Design review of a nanobody against a STAS/SEC14 domain-containing protein

The target was a STAS/SEC14 domain-containing protein from Adhaeribacter rhizoryzae, or possibly a single domain of it. The site was a group of beta strands and nearby loops, where hydrophobic side chains and accessible backbone lay beside an acidic turn. All structures and binding outcomes described here were computed rather than measured.

Target sequence: MPLKIWKEEGRYLLMINTASIKLIFADEVLQISIDSTKSLLRLTWQQHPNSTDYRRGYQQAIQVALDTNTKYWLTDARQVLYLPFSDQHWMYAQLFPLLERGQLLKFAILMHPETFMTTDKAPLAENVAQPLSLKKPFTMDLFLDQPSALAWLLQDA

Starting nanobody: QVQLVESGGGLVQAGGSLRLSCAASGSLSKFVILGWYRQAPGKQRELVAVIIKGLGTAYADSVEGRSTISSDNAKNTVYLQLSSLKPEDTAVYYCNALSRFSINNPDADDYWGQGTQVTVSS

This is the structural model for those sequences.
């Protein structure tokens, strides 16, 4: 289905069919969009990021998720070929506590198979950030294909 | 550093067709949004059609069903095919490319061509 253009306050926004998908940010490394009809934020890594771009991209997307009261998050990380332990630790120690301040219910990550095999999954088995677990935890899981990730994310919507 | 040059404009009778071309001086692969805009005399510039990397194509309501935007990465060229042309399609048509988009700072990293005139006679 083709996208639809709409203009608001001198800016152009995109719609797909009857759904409202807003493109928030895009460059060579990163794309962030919101589907407000599903309360879904999508972060797509368009190529393998360095650690600076990785952390900046997630921080940018978190602000979007908080501002829009996002319930469901999909990161498409199939272009991320490896994830340094320091970035994994940063995600659990710094990123996830910020997300727990919002309305998030589920966080899915689509991973490249090799990255999936080398990712430390112990924090994911607990389904919350450690040791900074807050009162409003979200659940998260890793996936190798988009249909499985979307089915899991949206089963309670 | 990337230059965009439009061509293919001209005078055409109502009901006719034109194909506009936008040749880029470098690779299109760095761009996340490619588009065509138009501006008629005394009117604000308006979006006609856009390609968004990873998401697809979109068209203004005024040209939907009568236009097709496409790109040829091997030739570094963006196309706009217009058909069933009307006098109200008369405008200068501009090619536009963005290497970055931000809803908070739109147009921050965009490239524009100089435009090509399309005139549709009744």
């Amino acid at each position: 289905m083709p996208l639809k253009i709409w203009k608001e306050e001198g800016r152009y926004l995109l719609m797909i069919n009857t759904a409202s998908i807003k493109l928030i940010f895009a460059d060579e490394v990163l794309q962030i969009s919101i589907d407000s009809t599903k309360s879904l934020l999508r972060l797509t890594w368009q190529q393998h990021p360095n650690s600076t771009d990785y952390r900046r991209g997630y921080q940018q997307a978190i602000q979007v998720a908080l501002d829009t009261n996002t319930k469901y998050w999909l990161t498409d990380a199939r272009q991320v070929l490896y994830l340094p332990f320091s970035d994994q630790h940063w995600m659990y120690a710094q990123l996830f506590p910020l997300l727990e301040r919002g309305q998030l219910l589920k966080f899915a990550i689509l991973m490249h198979p090799e990255t999936f095999m080398t990712t430390d999954k112990a924090p994911l088995a607990e389904n919350v950030a450690q040791p900074l677990s807050l009162k409003k935890p979200f659940t998260m899981d890793l996936f190798l294909d988009q249909p499985s990730a979307l089915a899991w994310l949206l089963q309670d919507a | 550093q990337v230059q965009l040059v439009e061509s293919g404009g001209g005078l055409v009778q109502a009901g006719g067709s034109l194909r506009l071309s936008c040749a880029a001086s470098g690779s299109l692969s760095k761009f996340v949004i490619l588009g065509w805009y138009r501006q008629a005399p005394g009117k604000q510039r308006e979006l006609v059609a856009v390609i968004i990397k990873g998401l697809g194509t979109a068209y203004a309501d005024s040209v939907e069903g009568r236009s097709t935007i496409s790109s040829d990465n091997a030739k570094n060229t963006v196309y706009l095919q217009l058909s069933s042309l009307k006098p109200e399609d008369t405008a200068v048509y501009y090619c536009n490319a963005l290497s970055r988009f931000s809803i908070n700072n739109p147009d921050a990293d965009d490239y524009w061509g100089q435009g090509t005139q399309v005139t549709v006679s009744s």

Residues are numbered sequentially along each chain, without an antibody numbering scheme. In the starting model, the binder's CDR3 lay along the target strand from Leu23 to Ala26, with binder Phe101 and Ile103 forming backbone hydrogen bonds to target Ala26 and Ile24, respectively. Val32 in CDR1 rested against target Ala26 and Asp27. CDR2 met target Leu3, Ile5, Leu14 and Gln31, and framework Leu47 met target Ile5 and Tyr12. Each variant was made from and compared with the working design, meaning the best one up to that point.

A58G left predicted affinity about the same. In CDR2, Ala58 had rested against target Leu3 and Ile5, whereas glycine only grazed them. The alanine methyl group apparently contributed little, and the starting sequence remained the working design.

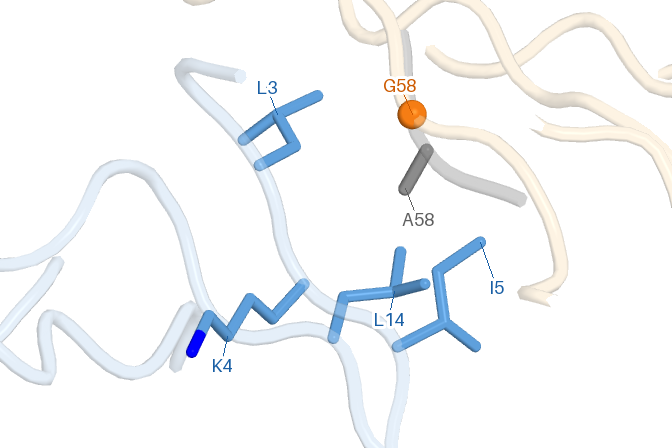
A58G is shown near target Leu3 and Ile5, with the old side chain in gray, the new residue in orange and the target's residues in blue. In every panel, a dashed line is a polar contact in that particular model; a bond that most other predictions lack is treated as absent in the text.

With V32P+F101Y+S102D, the modelled interaction got stronger. Pro32 in CDR1 kept valine's contacts with target Ala26 and Asp27. In CDR3, Tyr101 retained the packing against target Leu23 and Ile24 and the backbone bond to Ala26, while also reaching Phe25. Binder Asp102 lay against that same phenylalanine, as serine had, and binder Ile52 gained a contact with target Leu3. Proline may have steadied its loop, or the added packing may have helped, but this variant could not separate the effects. All three substitutions were carried into the working design.

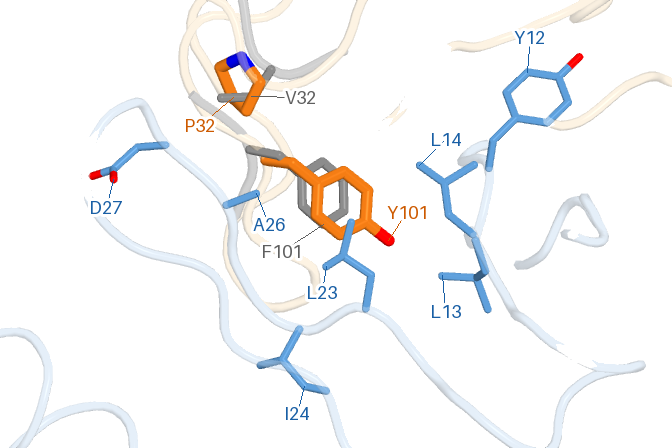
F101Y and V32P are shown with target residues including Leu23, Ile24, Ala26 and Asp27.

Predicted affinity fell with Y101Q. Glutamine kept the backbone bond to target Ala26 and added a hydrogen bond to the backbone of Leu23, but gave up the ring's packing against Leu23, Ile24 and Phe25. Binder Ile52 also lost touch with target Leu3, and binder Ile103 with target Leu13. A new polar bond seemed a poor exchange for an aromatic face on this hydrophobic strand, and Tyr101 stayed.

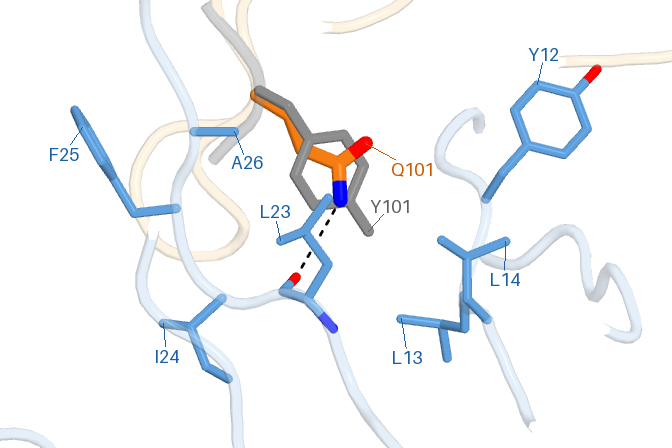
Y101Q is shown beside the target strand from Leu23 to Ala26.

K30N+R100K+Y101D made the modelled interaction much weaker and was not kept. In the working design, Lys30 of CDR1 lay against target Glu28, Arg100 of CDR3 against target Phe25 and Asp27, and Tyr101 along the hydrophobic strand. The variant could not be placed reliably, so its contacts were unknown. Given the glutamine result, a small charged residue at 101 was a plausible cause, although the other substitutions could also have contributed.

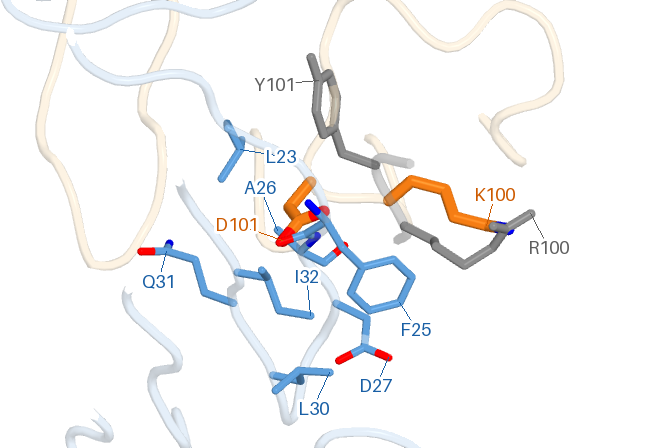
Y101D and R100K are laid onto the earlier design's pose near target Leu23, Phe25, Ala26 and Asp27.

For P32A+S99G+D102S, predicted affinity fell sharply. Binder Pro32 had sat against target Ala26 and Asp27, while in CDR3 Ser99 had skimmed the same turn and Asp102 had contacted target Phe25. No dependable binding geometry emerged afterwards. Removing a proline and introducing a glycine could have loosened both loops, but neither effect could be separated from the return to serine at 102. The working design was unchanged.

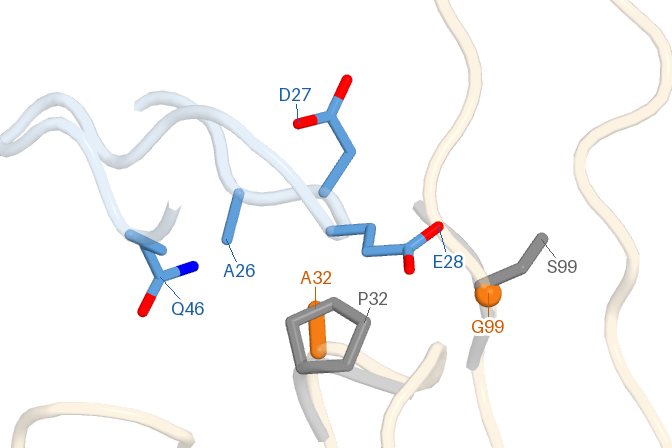
P32A and S99G are overlaid on the earlier design's pose beside target Ala26, Asp27, Glu28 and Gln46.

Y101K weakened the modelled interaction greatly. Tyrosine had covered target Leu23, Ile24 and Phe25, and with lysine the nanobody had no clearly defined position on the target. This substitution alone was enough for a large loss, probably because it put a flexible, charged side chain where a flat ring had shielded nonpolar surface. Tyr101 was retained.

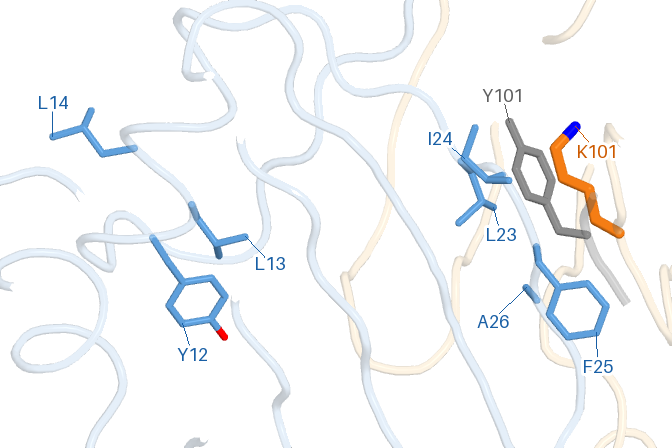
Y101K is shown with target residues including Leu23, Ile24, Phe25 and Ala26.

P32H brought a large fall in predicted affinity. Like proline, histidine contacted target Ala26 and Asp27, and it added hydrogen bonds to target Gln46 and the backbone of Asp27 and Glu28. However, the nanobody shifted. Binder Ile52 gained a contact with target Ile16, but binder Lys30 left target Glu28, and framework Leu47 lost both its packing and its backbone hydrogen bond with target Tyr12. The larger ring may have fitted only by displacing other parts of the interface, at a cost the new bonds did not repay. Pro32 stayed.

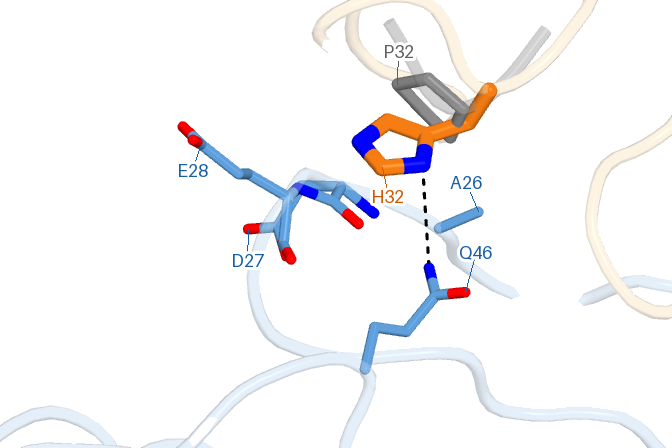
P32H is shown among target Ala26, Asp27, Glu28 and Gln46.

The modelled interaction was essentially unchanged by K30H. Histidine lay against target Glu28, as lysine had, and also formed a hydrogen bond to it. Such a bond may largely replace bonds to water, which would explain the lack of gain. The working design kept Lys30.

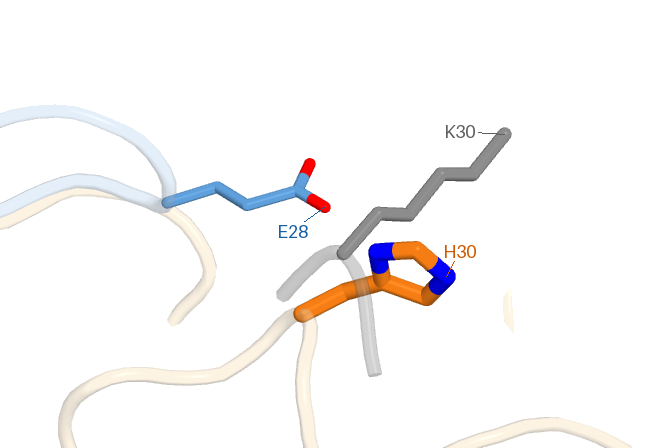
K30H is shown next to target Glu28.

With P106V, predicted affinity fell steeply. Pro106 in CDR3 had only brushed target Arg11 in the working design, and the variant gave no trustworthy arrangement of the complex. So light a contact did not explain the loss. Proline restricts the backbone and may have helped hold CDR3 in shape, and it was retained.

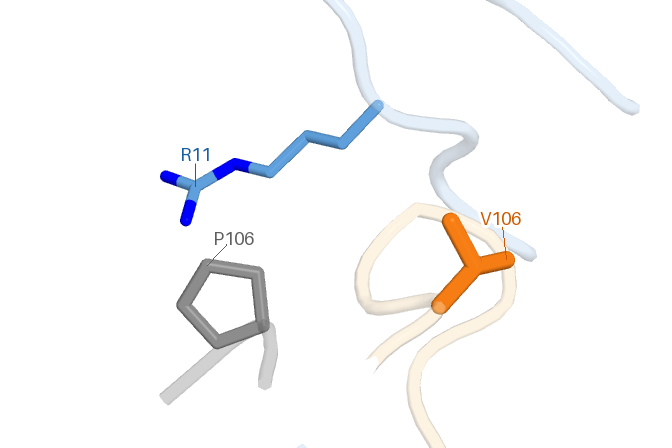
P106V is laid onto the earlier design's pose near target Arg11.

K30Q made no appreciable difference to predicted affinity and was not adopted. Glutamine made only glancing contact with target Glu28, where lysine had packed, and binder Ile52 lost a contact with target Leu23. Together with the histidine result, this suggested that position 30 did not need a positive charge, despite its acidic neighbor.

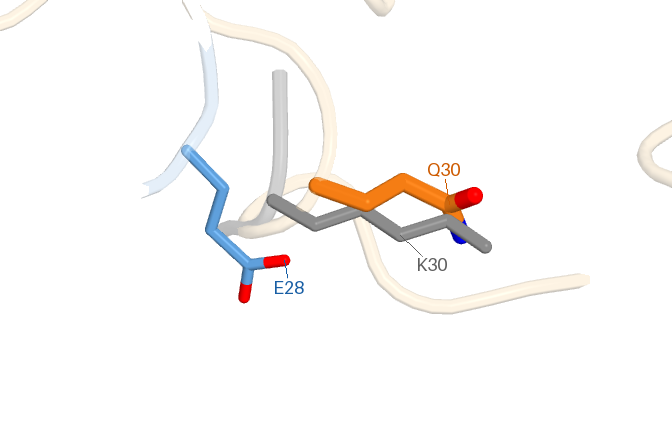
K30Q is shown beside target Glu28.

The modelled interaction got far weaker with L55R+S99A+I103M. In the working design, Leu55 of CDR2 lay against target Ile16 and Gln31, and binder Ser99 skimmed the acidic turn. Ile103 of CDR3 nestled against target Leu13, Lys22 and Ile24, with its backbone bonded to Arg11 and Ile24. The variant's placement was too uncertain to assign new contacts. A charge beside target Ile16, or the loss of a beta-branched residue suited to strand pairing, could have been responsible, but no substitution was isolated and none was kept.

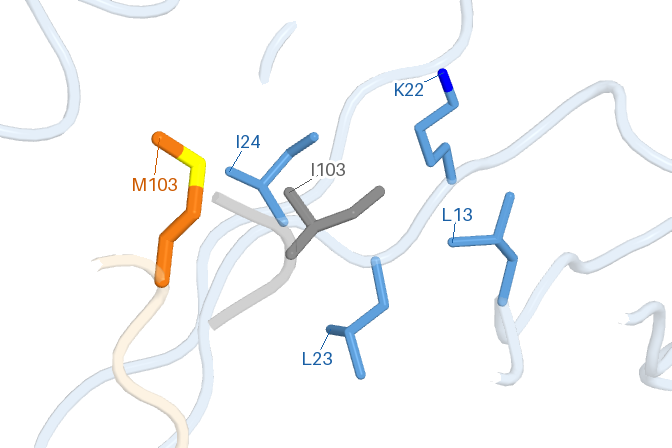
I103M is overlaid on the earlier design's pose with target Leu13, Lys22, Leu23 and Ile24.

Predicted affinity held steady with Y59R. Tyr59 in CDR2 had just reached target Ile5, and arginine made similarly faint contact with target Pro2 and Ile5. The position appeared peripheral enough to accept very different chemistry. Tyr59 remained in the working design.

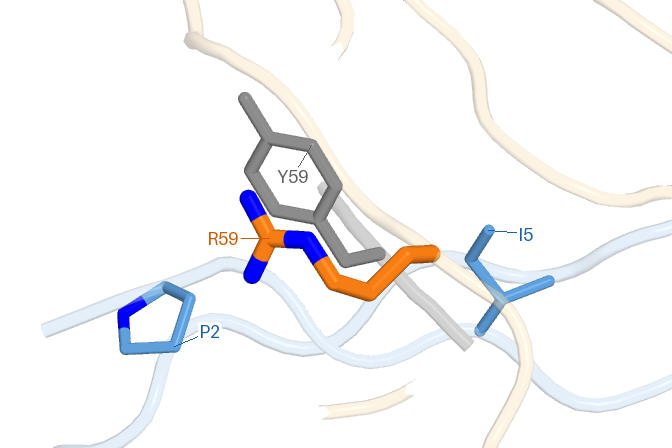
Y59R is shown near target Pro2 and Ile5.

Y101F left the modelled interaction about as strong as before. Phenylalanine preserved the packing against target Leu23 and Ile24 and the backbone bond to Ala26. Its contact with target Phe25 lapsed, as did the bond from binder Ile103 to target Arg11, without evident cost. This reversion indicated that the hydroxyl was dispensable, and that the earlier gain probably came from V32P, S102D or both. The working design kept tyrosine.

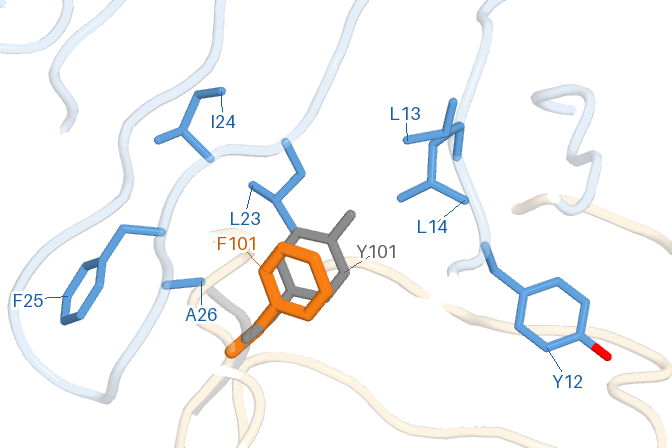
Y101F is shown along target Leu23, Ile24, Phe25 and Ala26.

Y101V caused predicted affinity to fall and was set aside. Valine maintained the backbone bond to target Ala26 but none of tyrosine's packing. Binder Ile52 also lost its contacts with target Leu3 and Leu23, and binder Leu47 its hydrogen bond to target Tyr12. Hydrophobic character alone thus seemed insufficient at 101 without the reach and breadth of a ring.

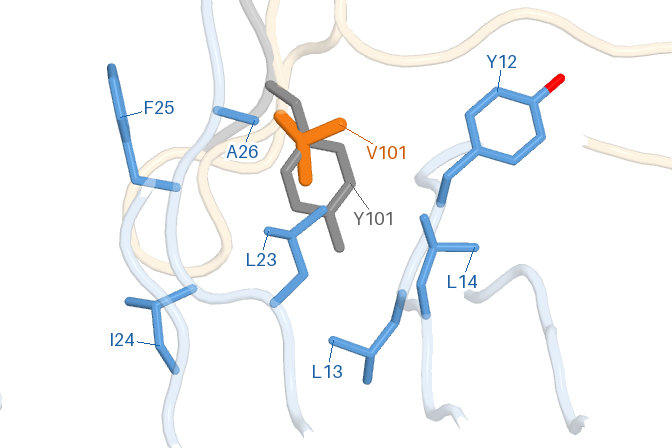
Y101V is shown with target residues including Tyr12 and the strand from Leu23 to Ala26.

With G54N, predicted affinity rose. Gly54 in CDR2 had made no consistent contact with the target, whereas asparagine formed a hydrogen bond to target Gln46. Amide side chains can both donate and accept hydrogen bonds, and this one probably helped by reaching a polar partner from a previously unused position. Asn54 entered the working design.

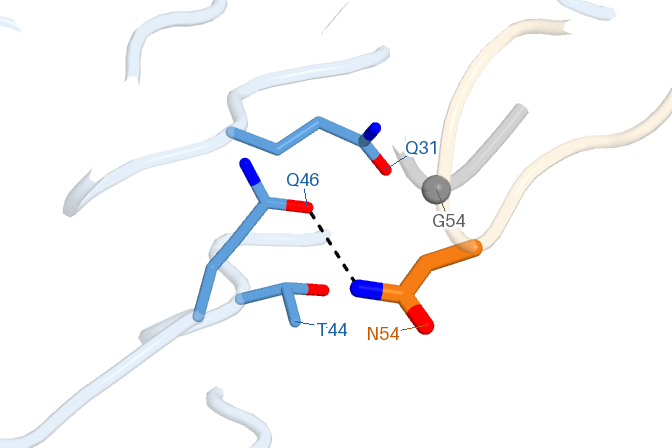
G54N is shown with target Gln31, Thr44 and Gln46.

P32D left the modelled interaction much weaker and was not carried forward. Proline had fitted against target Ala26 and Asp27, while the aspartate variant could not be positioned with any certainty. Repulsion from target Asp27 and Glu28 was a likely reason, perhaps compounded by the loss of a compact nonpolar contact.

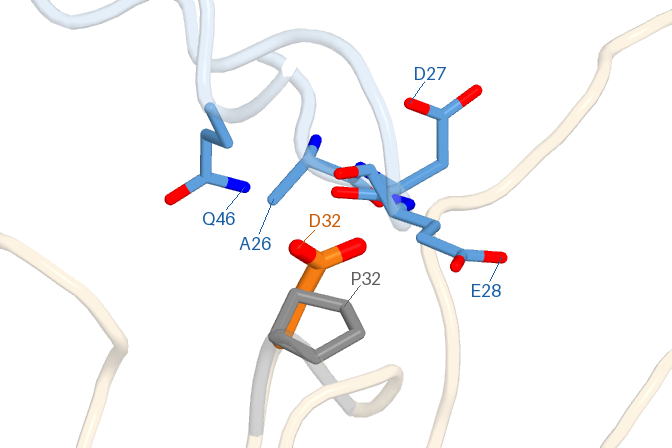
P32D is laid onto the earlier design's pose beside target Ala26, Asp27, Glu28 and Gln46.

The best design overall carried V32P+G54N+F101Y+S102D. Its predicted affinity was far higher than that of the starting nanobody, although its interface was modelled with only moderate confidence.

Final nanobody: QVQLVESGGGLVQAGGSLRLSCAASGSLSKFPILGWYRQAPGKQRELVAVIIKNLGTAYADSVEGRSTISSDNAKNTVYLQLSSLKPEDTAVYYCNALSRYDINNPDADDYWGQGTQVTVSS

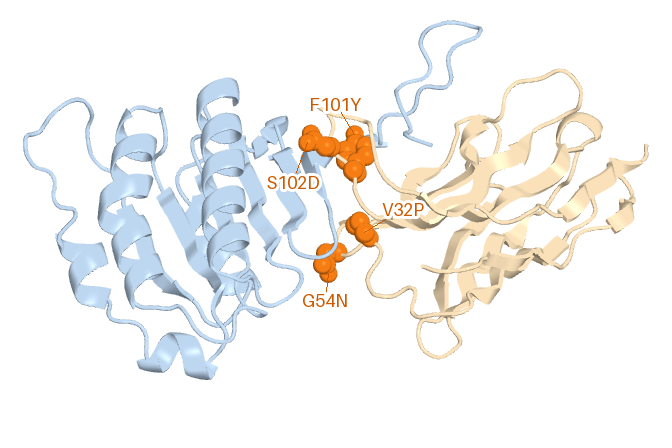
The whole final complex is shown with the target in pale blue, the binder in pale orange and the side chains that differ from the start as orange spheres.

Taken together, the predictions favored a binder whose CDR3 paired backbone to backbone with target Ala26 and Ile24 through positions 101 and 103. Position 101 called for an aromatic ring, with tyrosine and phenylalanine about equal. The preferred design also had a compact nonpolar proline at 32 against the target's acidic turn, asparagine at 54 to reach target Gln46, and proline at 106, possibly for loop shape. Binder Ile52, Leu55 and Ile103 supplied hydrophobic packing, framework Tyr37 met target Tyr12, and binder Arg100 and Asp102 lay against target Phe25, though none of these was tested alone. Binder positions 30, 58 and 59 tolerated the single substitutions tried. The predictions argued against small, charged or polar nonaromatic residues at 101, bulky or acidic ones at 32, and valine at 106, and against gaining hydrogen bonds at the expense of established packing.